Changes to a nanobody against a Streptomyces tetratricopeptide repeat protein

The target is a tetratricopeptide repeat protein from Streptomyces, possibly one domain of it: MLSRHNLASALARQGEHAEAARLLQQALDDHARVLGVTHPHTLASRDSLGLALDAMGEHAEAVRLHRQTLDDRIRVLGSNHPATSTSRHILASALARMGEREEAVRLATTDPR
The starting nanobody, with both chains numbered straight along the sequence shown: QVQLQESGGGLVQAGGSLRLSCAVSGSTVSRYQMDWYRQAPGKQRELVASLDTGGGTLYADSVKGRFTITRDNAKNTVYLQMNSLKPEDTAVYYCHAFNLEGYLDYGGEQYWGQGTQVTVSS

Computed backbone of the complex, before any changes:
Amino acid sequence: MLSRHNLASALARQGEHAEAARLLQQALDDHARVLGVTHPHTLASRDSLGLALDAMGEHAEAVRLHRQTLDDRIRVLGSNHPATSTSRHILASALARMGEREEAVRLATTDPR
Amino acid sequence: QVQLQESGGGLVQAGGSLRLSCAVSGSTVSRYQMDWYRQAPGKQRELVASLDTGGGTLYADSVKGRFTITRDNAKNTVYLQMNSLKPEDTAVYYCHAFNLEGYLDYGGEQYWGQGTQVTVSS
Repeated sequence: MLSRHNLASALARQGEHAEAARLLQQALDDHARVLGVTHPHTLASRDSLGLALDAMGEHAEAVRLHRQTLDDRIRVLGSNHPATSTSRHILASALARMGEREEAVRLATTDPR
Repeated sequence: QVQLQESGGGLVQAGGSLRLSCAVSGSTVSRYQMDWYRQAPGKQRELVASLDTGGGTLYADSVKGRFTITRDNAKNTVYLQMNSLKPEDTAVYYCHAFNLEGYLDYGGEQYWGQGTQVTVSS
């Protein structure tokens, strides 16, 4: 398979979130082993896995993964990097769906220093 | 190419109302989580209101009960109705669109408008 990540994306667009999550877990494990835990592709797989889990109603697990990815992207890329901004919005959206509205608003608010 | 154009800003006295519009071109507004942000000079940009693709809303505490975000799919436009305006609402207001359908890229699909000034006098 060229990329489990690409297949997972296609499945997610078809609404097959459970199968997408399974493939994204495999892609995440492979990327972490081969490329390292903070490599951009590893972080993308982790965010994608969180999005698939959130679509399945697994909001707490999604939030956990998105927090980890945001922290890693801040450390590696900085707070102002477009990928870090994406992570911040992803996490804020997941928190809002869990009902954590105050945290979602604070997180979505840009804080450049 | 997706573009966002804000309008409806202006000068208004405290207690007044304004309605901001954000016209979306190049794509369909219903595909996006649509947000309004604001930024006063020398201050950090802050989230004001958000409307997700399923119709869920989120408001900053400072505007809750006074501002309402809505979407008109037929006009491909998002609105921010601002009531009971206060001088501290003075800022440039930005429309923001965020789409996770392509969540497998590193930058995500985000678009920003150029902003519209709202000035609330006491």
Every structure and every effect on binding described here is computed from models, not measured, and should be read as a prediction.

The first mutant carries F98W, in CDR3, the nanobody's third binding loop. The sequence containing F98W is predicted to bind the target more loosely than the starting nanobody, which stays as the current lead. F98 packs against the target's T86, H89 and I90. The model does not place W98 with any certainty, so the contacts cannot say what goes wrong; the larger indole may simply be too big for this spot.

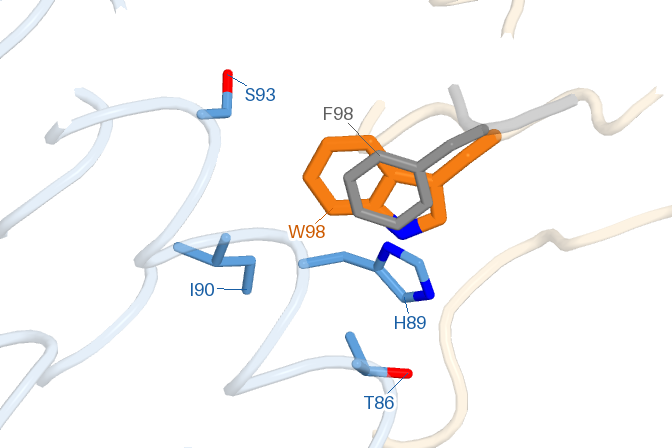
Close-up of F98W, with the old side chain in gray, the new one in orange and the target's T86, H89, I90 and S93 in blue. In every panel, a dashed line is a polar contact in that particular model; the text goes by what most predictions agree on, which may be fewer bonds.

The next mutant pairs Q33L, in CDR1, with F98Y. Q33L/F98Y probably impairs binding, and the predicted loss is large, so the current lead stands. Q33 hydrogen-bonds to the target's S93, and F98 packs as before on T86, H89 and I90. Neither new side chain is placed reliably. Leucine cannot make the side-chain hydrogen bond that glutamine can, which may contribute, but the two changes are not separated.

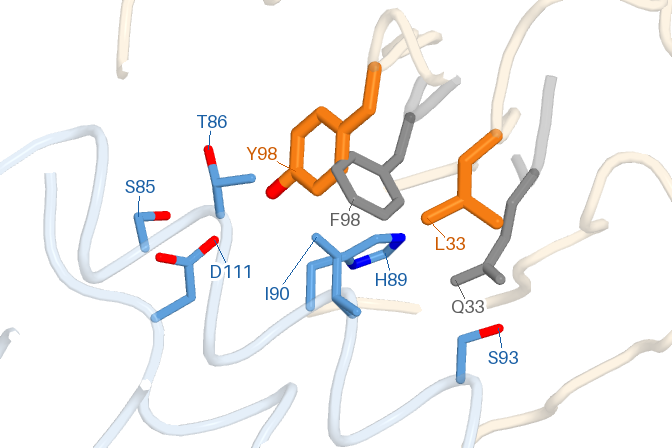
Close-up of Q33L and F98Y near the target's S85, T86, H89, I90, S93 and D111.

F98I puts a smaller, branched aliphatic residue at the same CDR3 position. The predicted effect of F98I on binding is favorable, and this mutant becomes the current lead. I98 still packs on the target's H89 but no longer counts T86 and I90 among its firm contacts. The gain therefore comes with fewer contacts, not more. One inference is that this patch wants a greasy side chain, but a more compact one than phenylalanine.

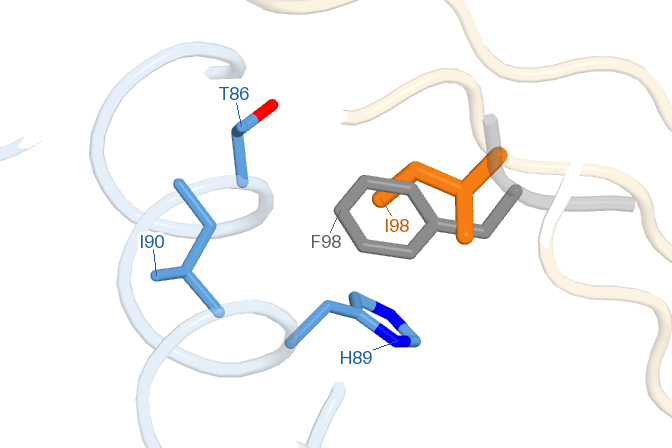
Close-up of F98I with the target's T86, H89 and I90.

L104P/G108P places two prolines in CDR3. The sequence containing L104P/G108P is predicted to bind the target more loosely, and the I98 nanobody remains the current lead. Before the change, L104 only grazes the target's H5, N6, S9 and S48, and G108 makes slight contact with T86. The model is unsure where either proline sits, so the contacts do not explain the loss, nor do they show which proline matters.

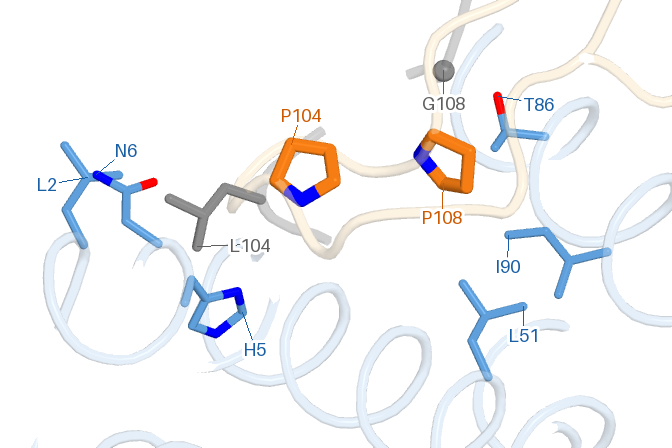
Close-up of L104P and G108P with the target's L2, H5, N6, L51, T86 and I90.

The next mutant joins G54H, in CDR2, to L104H, in CDR3. G54H/L104H probably improves binding, and it is carried forward as the current lead. The contacts give little reason for this predicted gain. H54 has no lasting contact with the target, just as G54 had none, and H104 has only a light touch on N6. Elsewhere, the binder's Y106 even gives up its packing on P40. The benefit belongs to the pair.

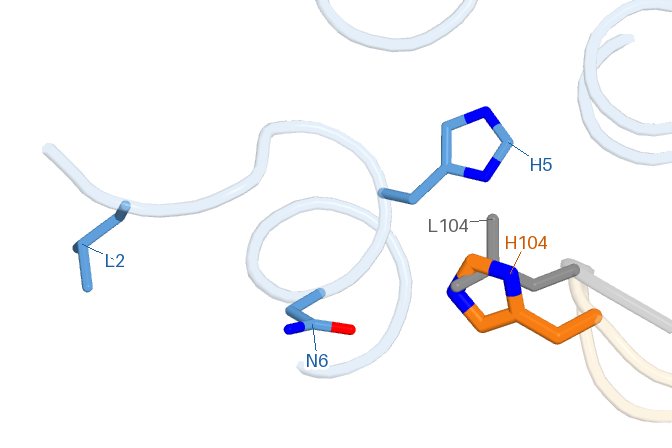
Close-up of L104H with the target's L2, H5 and N6.

D35Q/Y103Q changes one residue in CDR1 and one in CDR3. The predicted effect of D35Q/Y103Q on binding is about null, and the current lead is kept. At position 35, both side chains meet the target's H89 only lightly. Y103 has much more to lose: it packs on A8, S9, A12, L24, S48 and L51, and its backbone hydrogen-bonds to S48. Q103 holds none of this. The binder's K64 also moves away from the target's R101, and relief of that like-charge contact may offset part of the loss.

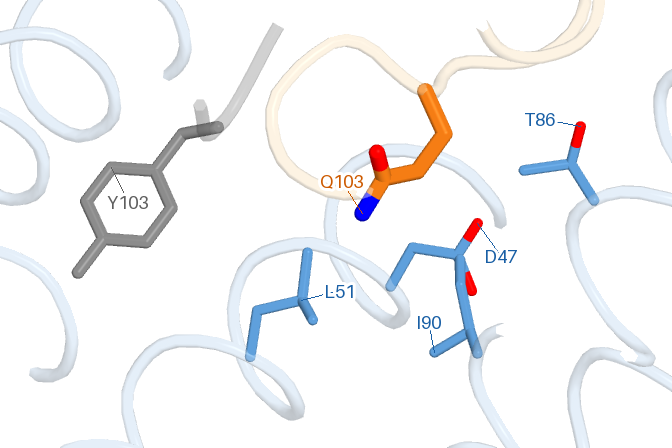
Close-up of Y103Q, with the old binder laid onto the new pose, near the target's D47, L51, T86 and I90.

I98L/Y103M alters two CDR3 side chains that face the target. The sequence containing I98L/Y103M is predicted to bind the target much more loosely, so the current lead is unchanged. L98 packs on both T86 and H89, where I98 has only H89, while M103 trades the broad contact of Y103 for H5 and A44. The whole pose shifts. Q33 and Q110 gain hydrogen bonds to S93 and T86, and L100 swaps H89 for L51. These contacts do not account for so large a loss, and the two changes cannot be told apart.

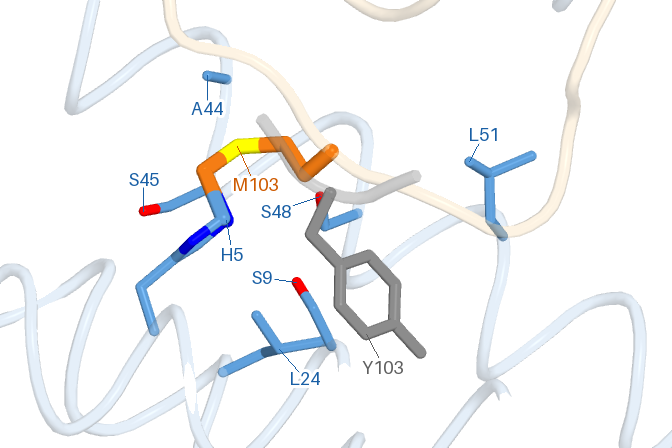
Close-up of Y103M with the target's H5, S9, L24, A44, S45, S48 and L51.

The next mutant combines Q33G, in CDR1, with Y106K, in CDR3. Q33G/Y106K probably impairs binding, and by a large margin; the current lead is retained. Q33 has only faint contact with the target's H89 and S93, and G33 has none to speak of. Y106 packs on D47, L51 and I90, with its backbone bonded to T86, whereas K106 merely brushes A44. L47 also loses its backbone hydrogen bond to T109, although Q110 gains one to T86. Lysine is not aromatic and carries a charge, so it is probably a poor stand-in for tyrosine, though the pair shares the blame.

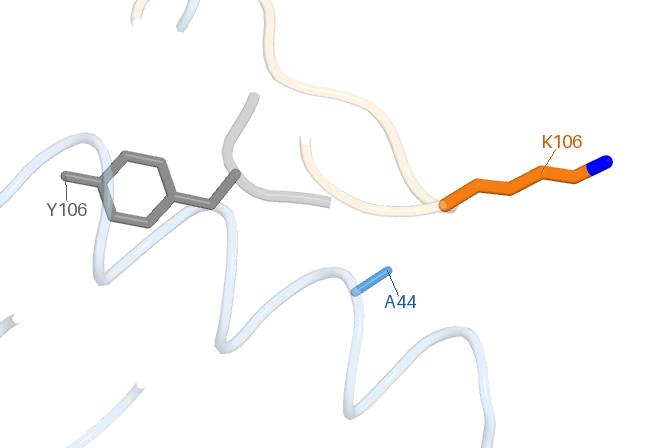
Close-up of Y106K, with the old binder laid onto the new pose, near the target's A44.

H104P/D105E changes two neighbors in CDR3. The predicted effect of H104P/D105E on binding is favorable, and this mutant becomes the current lead. H104 barely reaches N6 and D105 holds no lasting contact. Now P104 packs on the target's R73, A83 and T86, while E105 packs on P40 and A83 and forms a salt bridge with R73. Y103 leaves S9 and S48 for H41 and A44, and Y106 packs on P40. Glutamate has the same charge as aspartate but a longer side chain, which may help it reach R73. The gain still belongs to both changes.

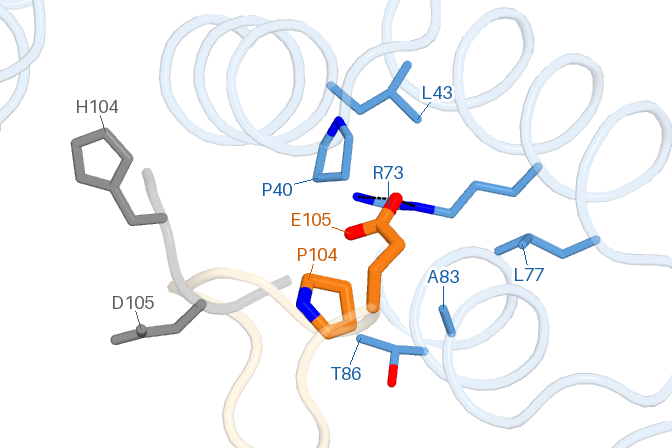
Close-up of H104P and D105E, with the old binder laid onto the new pose, near the target's P40, L43, R73, L77, A83 and T86.

G102A/G108P replaces two CDR3 glycines. The sequence containing G102A/G108P is predicted to bind the target more loosely, and the current lead holds. A102 grazes S9 where G102 grazed A44, and P108 gains packing on I90. The pose shifts, however. Y37 packs on H89 but loses its side-chain hydrogen bond to the backbone of A108, and L47 loses both V105 and its backbone bond to T109. Added bulk at the glycines may force this rearrangement; which one matters is not resolved.

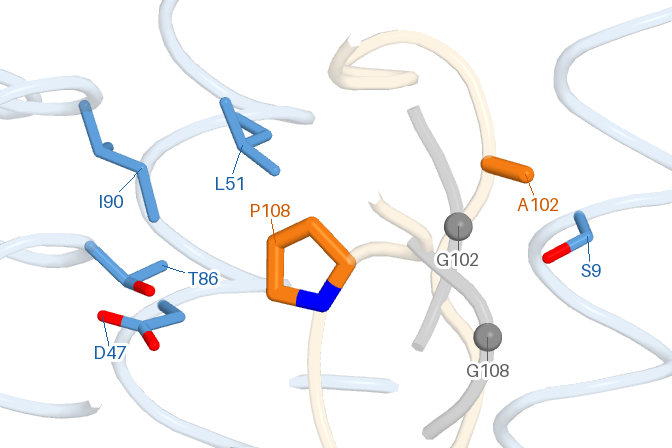
Close-up of G102A and G108P, with the old binder laid onto the new pose, near the target's S9, D47, L51, T86 and I90.

L58W/E105D joins a CDR2 change to a CDR3 change. L58W/E105D probably impairs binding severely, and the current lead stays in place. L58 packs on the target's A96, R101, A104 and V105, while E105 has its salt bridge with R73 and its packing on P40 and A83. Neither replacement is placed with confidence. Tryptophan may be too large for its site, or aspartate too short for its own, but the pair cannot decide between them.

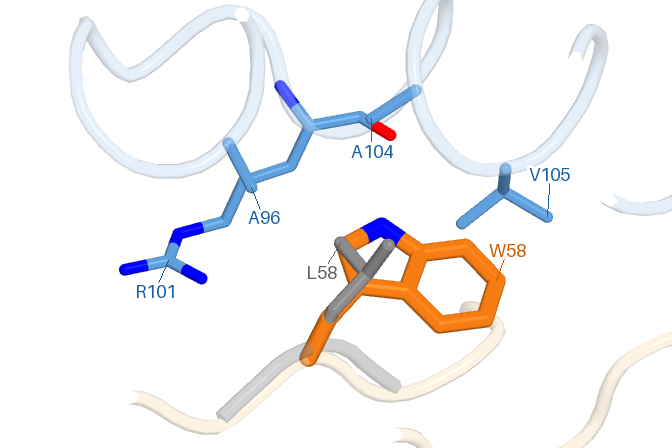
Close-up of L58W, laid onto the earlier design's pose, with the target's A96, R101, A104 and V105.

E109K reverses a charge in CDR3. The predicted effect of E109K on binding is unfavorable, and the current lead is kept. E109 itself does little, making slight contact with T86, and K109 makes no lasting contact. The visible losses lie nearby: Y103 comes off H41 and A44, and P104 comes off R73. The charge reversal may disturb the loop indirectly, but the contacts do not show how.

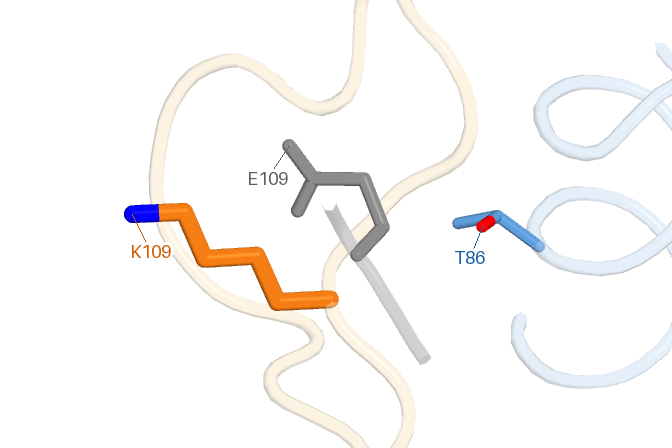
Close-up of E109K with the target's T86.

T57R/Y106S changes CDR2 and CDR3 together. The sequence containing T57R/Y106S is predicted to bind the target more loosely, leaving the current lead as it is. T57 only skims R101, and R57 finds no stable partner. Y106 packs on P40 and H41, and S106 touches neither with any constancy. Serine is small and has no aromatic ring, a likely part of the loss, although T57R is not ruled out.

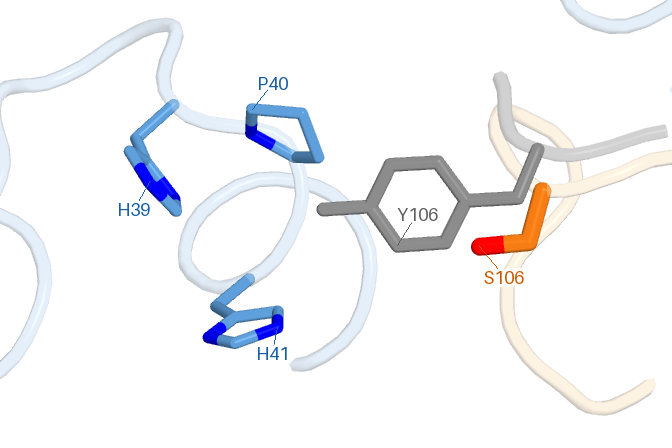
Close-up of Y106S with the target's H39, P40 and H41.

Y106G, in CDR3, removes the tyrosine side chain by itself. Y106G probably impairs binding, and the current lead is not replaced. Packing on P40 and H41 gives way to a faint contact with R73. The pose shifts, Y103 loses H41 and A44, and P104 loses R73. With no other change present, the predicted loss can be laid to position 106, probably because glycine offers no ring to pack there.

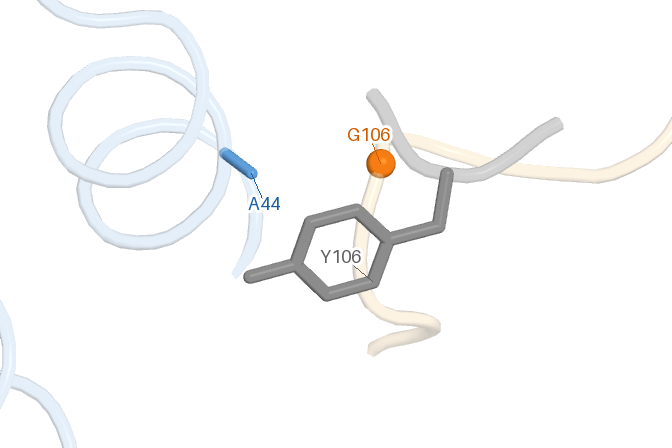
Close-up of Y106G, with the old binder laid onto the new pose, near the target's A44.

H96N/I98L alters two CDR3 residues that share a target partner. The predicted effect of H96N/I98L on binding is strongly unfavorable, and the current lead remains. H96 packs on H89, and I98 packs on T86 and H89. Neither N96 nor L98 is modeled with confidence. Asparagine lacks the aromatic ring of histidine, which may weaken the contact with H89, but the result does not separate the two.

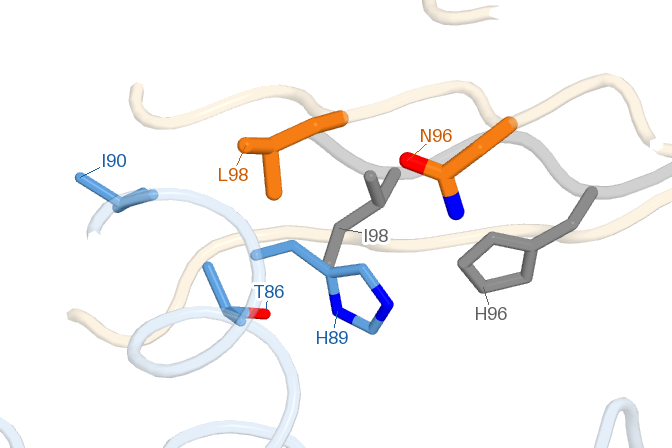
Close-up of H96N and I98L with the target's T86, H89 and I90.

L100V trims one CDR3 side chain slightly. The sequence containing L100V is predicted to bind the target far more loosely, and the current lead is retained. L100 packs on H89 and I90; V100 keeps only I90. Y37 gains H89, but L47 loses V105, P104 loses R73 and Y106 loses H41. Valine is the shorter side chain, so it may fall short of H89 and leave the surrounding contacts less well supported.

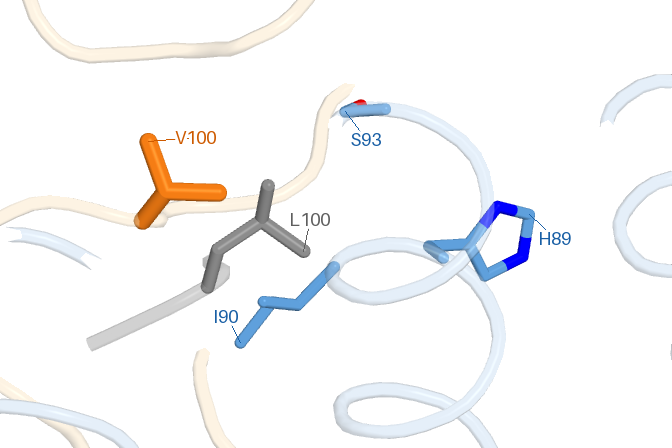
Close-up of L100V with the target's H89, I90 and S93.

G108P tests the CDR3 proline without a partner. G108P probably impairs binding, again by a large margin, and the current lead stands. P108 gains packing on T86 and I90, where G108 has no lasting contact, yet the pose shifts. Y37 gains H89 and Y103 gains A8 and a backbone bond to H5, while L47 loses its backbone bond to T109, D52 its salt bridge with R97, and I98 its packing on T86. Proline's extra bulk probably costs more than its own contacts return.

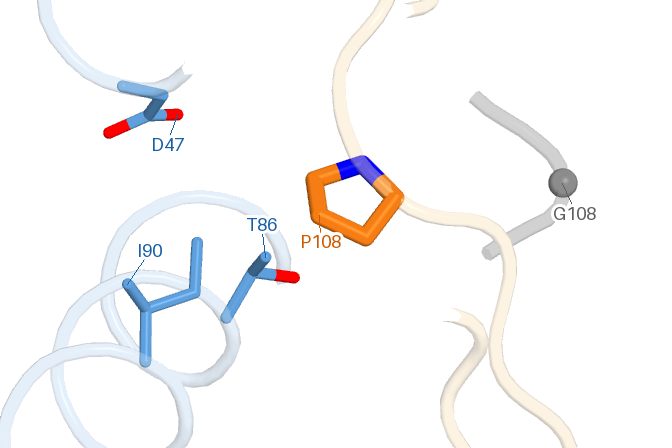
Close-up of G108P, with the old binder laid onto the new pose, near the target's D47, T86 and I90.

G102A likewise stands alone in CDR3. The predicted effect of G102A on binding is unfavorable, and the current lead is unchanged. A102 has no lasting contact, whereas G102 lightly touches A44. Y103 exchanges H41 for H5, and P104 and E105 both come off A83, despite a new backbone hydrogen bond from G107 to T86. Even one added methyl group may be enough to unsettle this part of the loop.

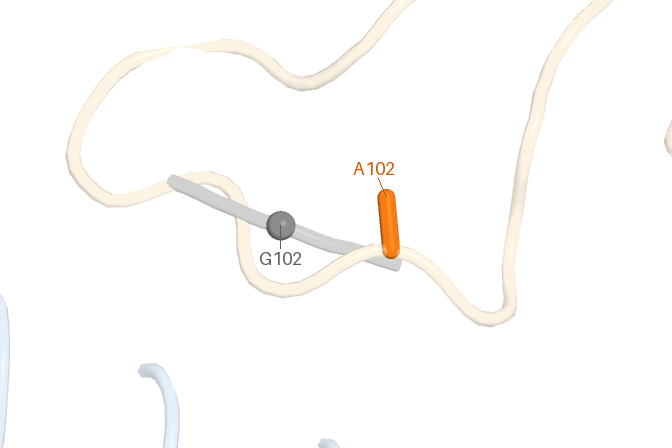
Close-up of G102A, where no target residue is close enough to be drawn.

The best design overall is therefore the H104P/D105E mutant, which also carries G54H and F98I. It is predicted to bind far better than the starting nanobody, though its modeled interface earns only moderate confidence: QVQLQESGGGLVQAGGSLRLSCAVSGSTVSRYQMDWYRQAPGKQRELVASLDTHGGTLYADSVKGRFTITRDNAKNTVYLQMNSLKPEDTAVYYCHAINLEGYPEYGGEQYWGQGTQVTVSS

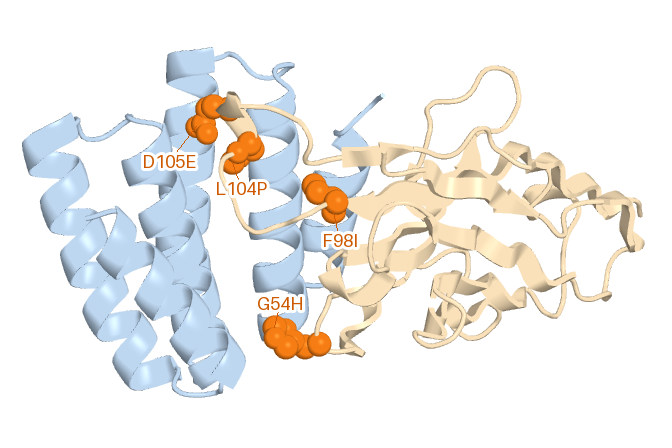
The whole complex, with the target in pale blue, the binder in pale orange and the side chains that differ from the start shown as orange spheres.

The predictions favor a binder whose CDR3 does most of the work. Around the target's T86, H89 and I90, they favor isoleucine at 98 and leucine at 100. Tryptophan at 98 and valine at 100 each lose on their own; tyrosine and leucine at 98 also lose, but only alongside other changes. H96 belongs to the same patch, though its role is untested alone. At P40 and H41, position 106 wants an aromatic side chain: glycine loses alone, and serine and lysine lose in pairs.

R73 favors an acid with reach, and E105 supplies it, with P104 packing beside it. That pair wins together, so neither residue has earned separate credit, and proline at 104 loses when paired with G108P. Positions 102 and 108 are best left as glycine, and 109 as glutamate. Position 103 is less settled, since glutamine is tolerated beside D35Q while methionine accompanies a large loss.

Outside CDR3, L58 offers a greasy contact to the helix around R101 and V105, D52 pairs with R97, and Y37 and L47 hold the A108 and T109 end. These are sensible residues to keep, but none has been tested alone. The main things to avoid are bulk at the CDR3 glycines, loss of the ring at 106, and judging a change by its own new contacts while the rest of the interface slips.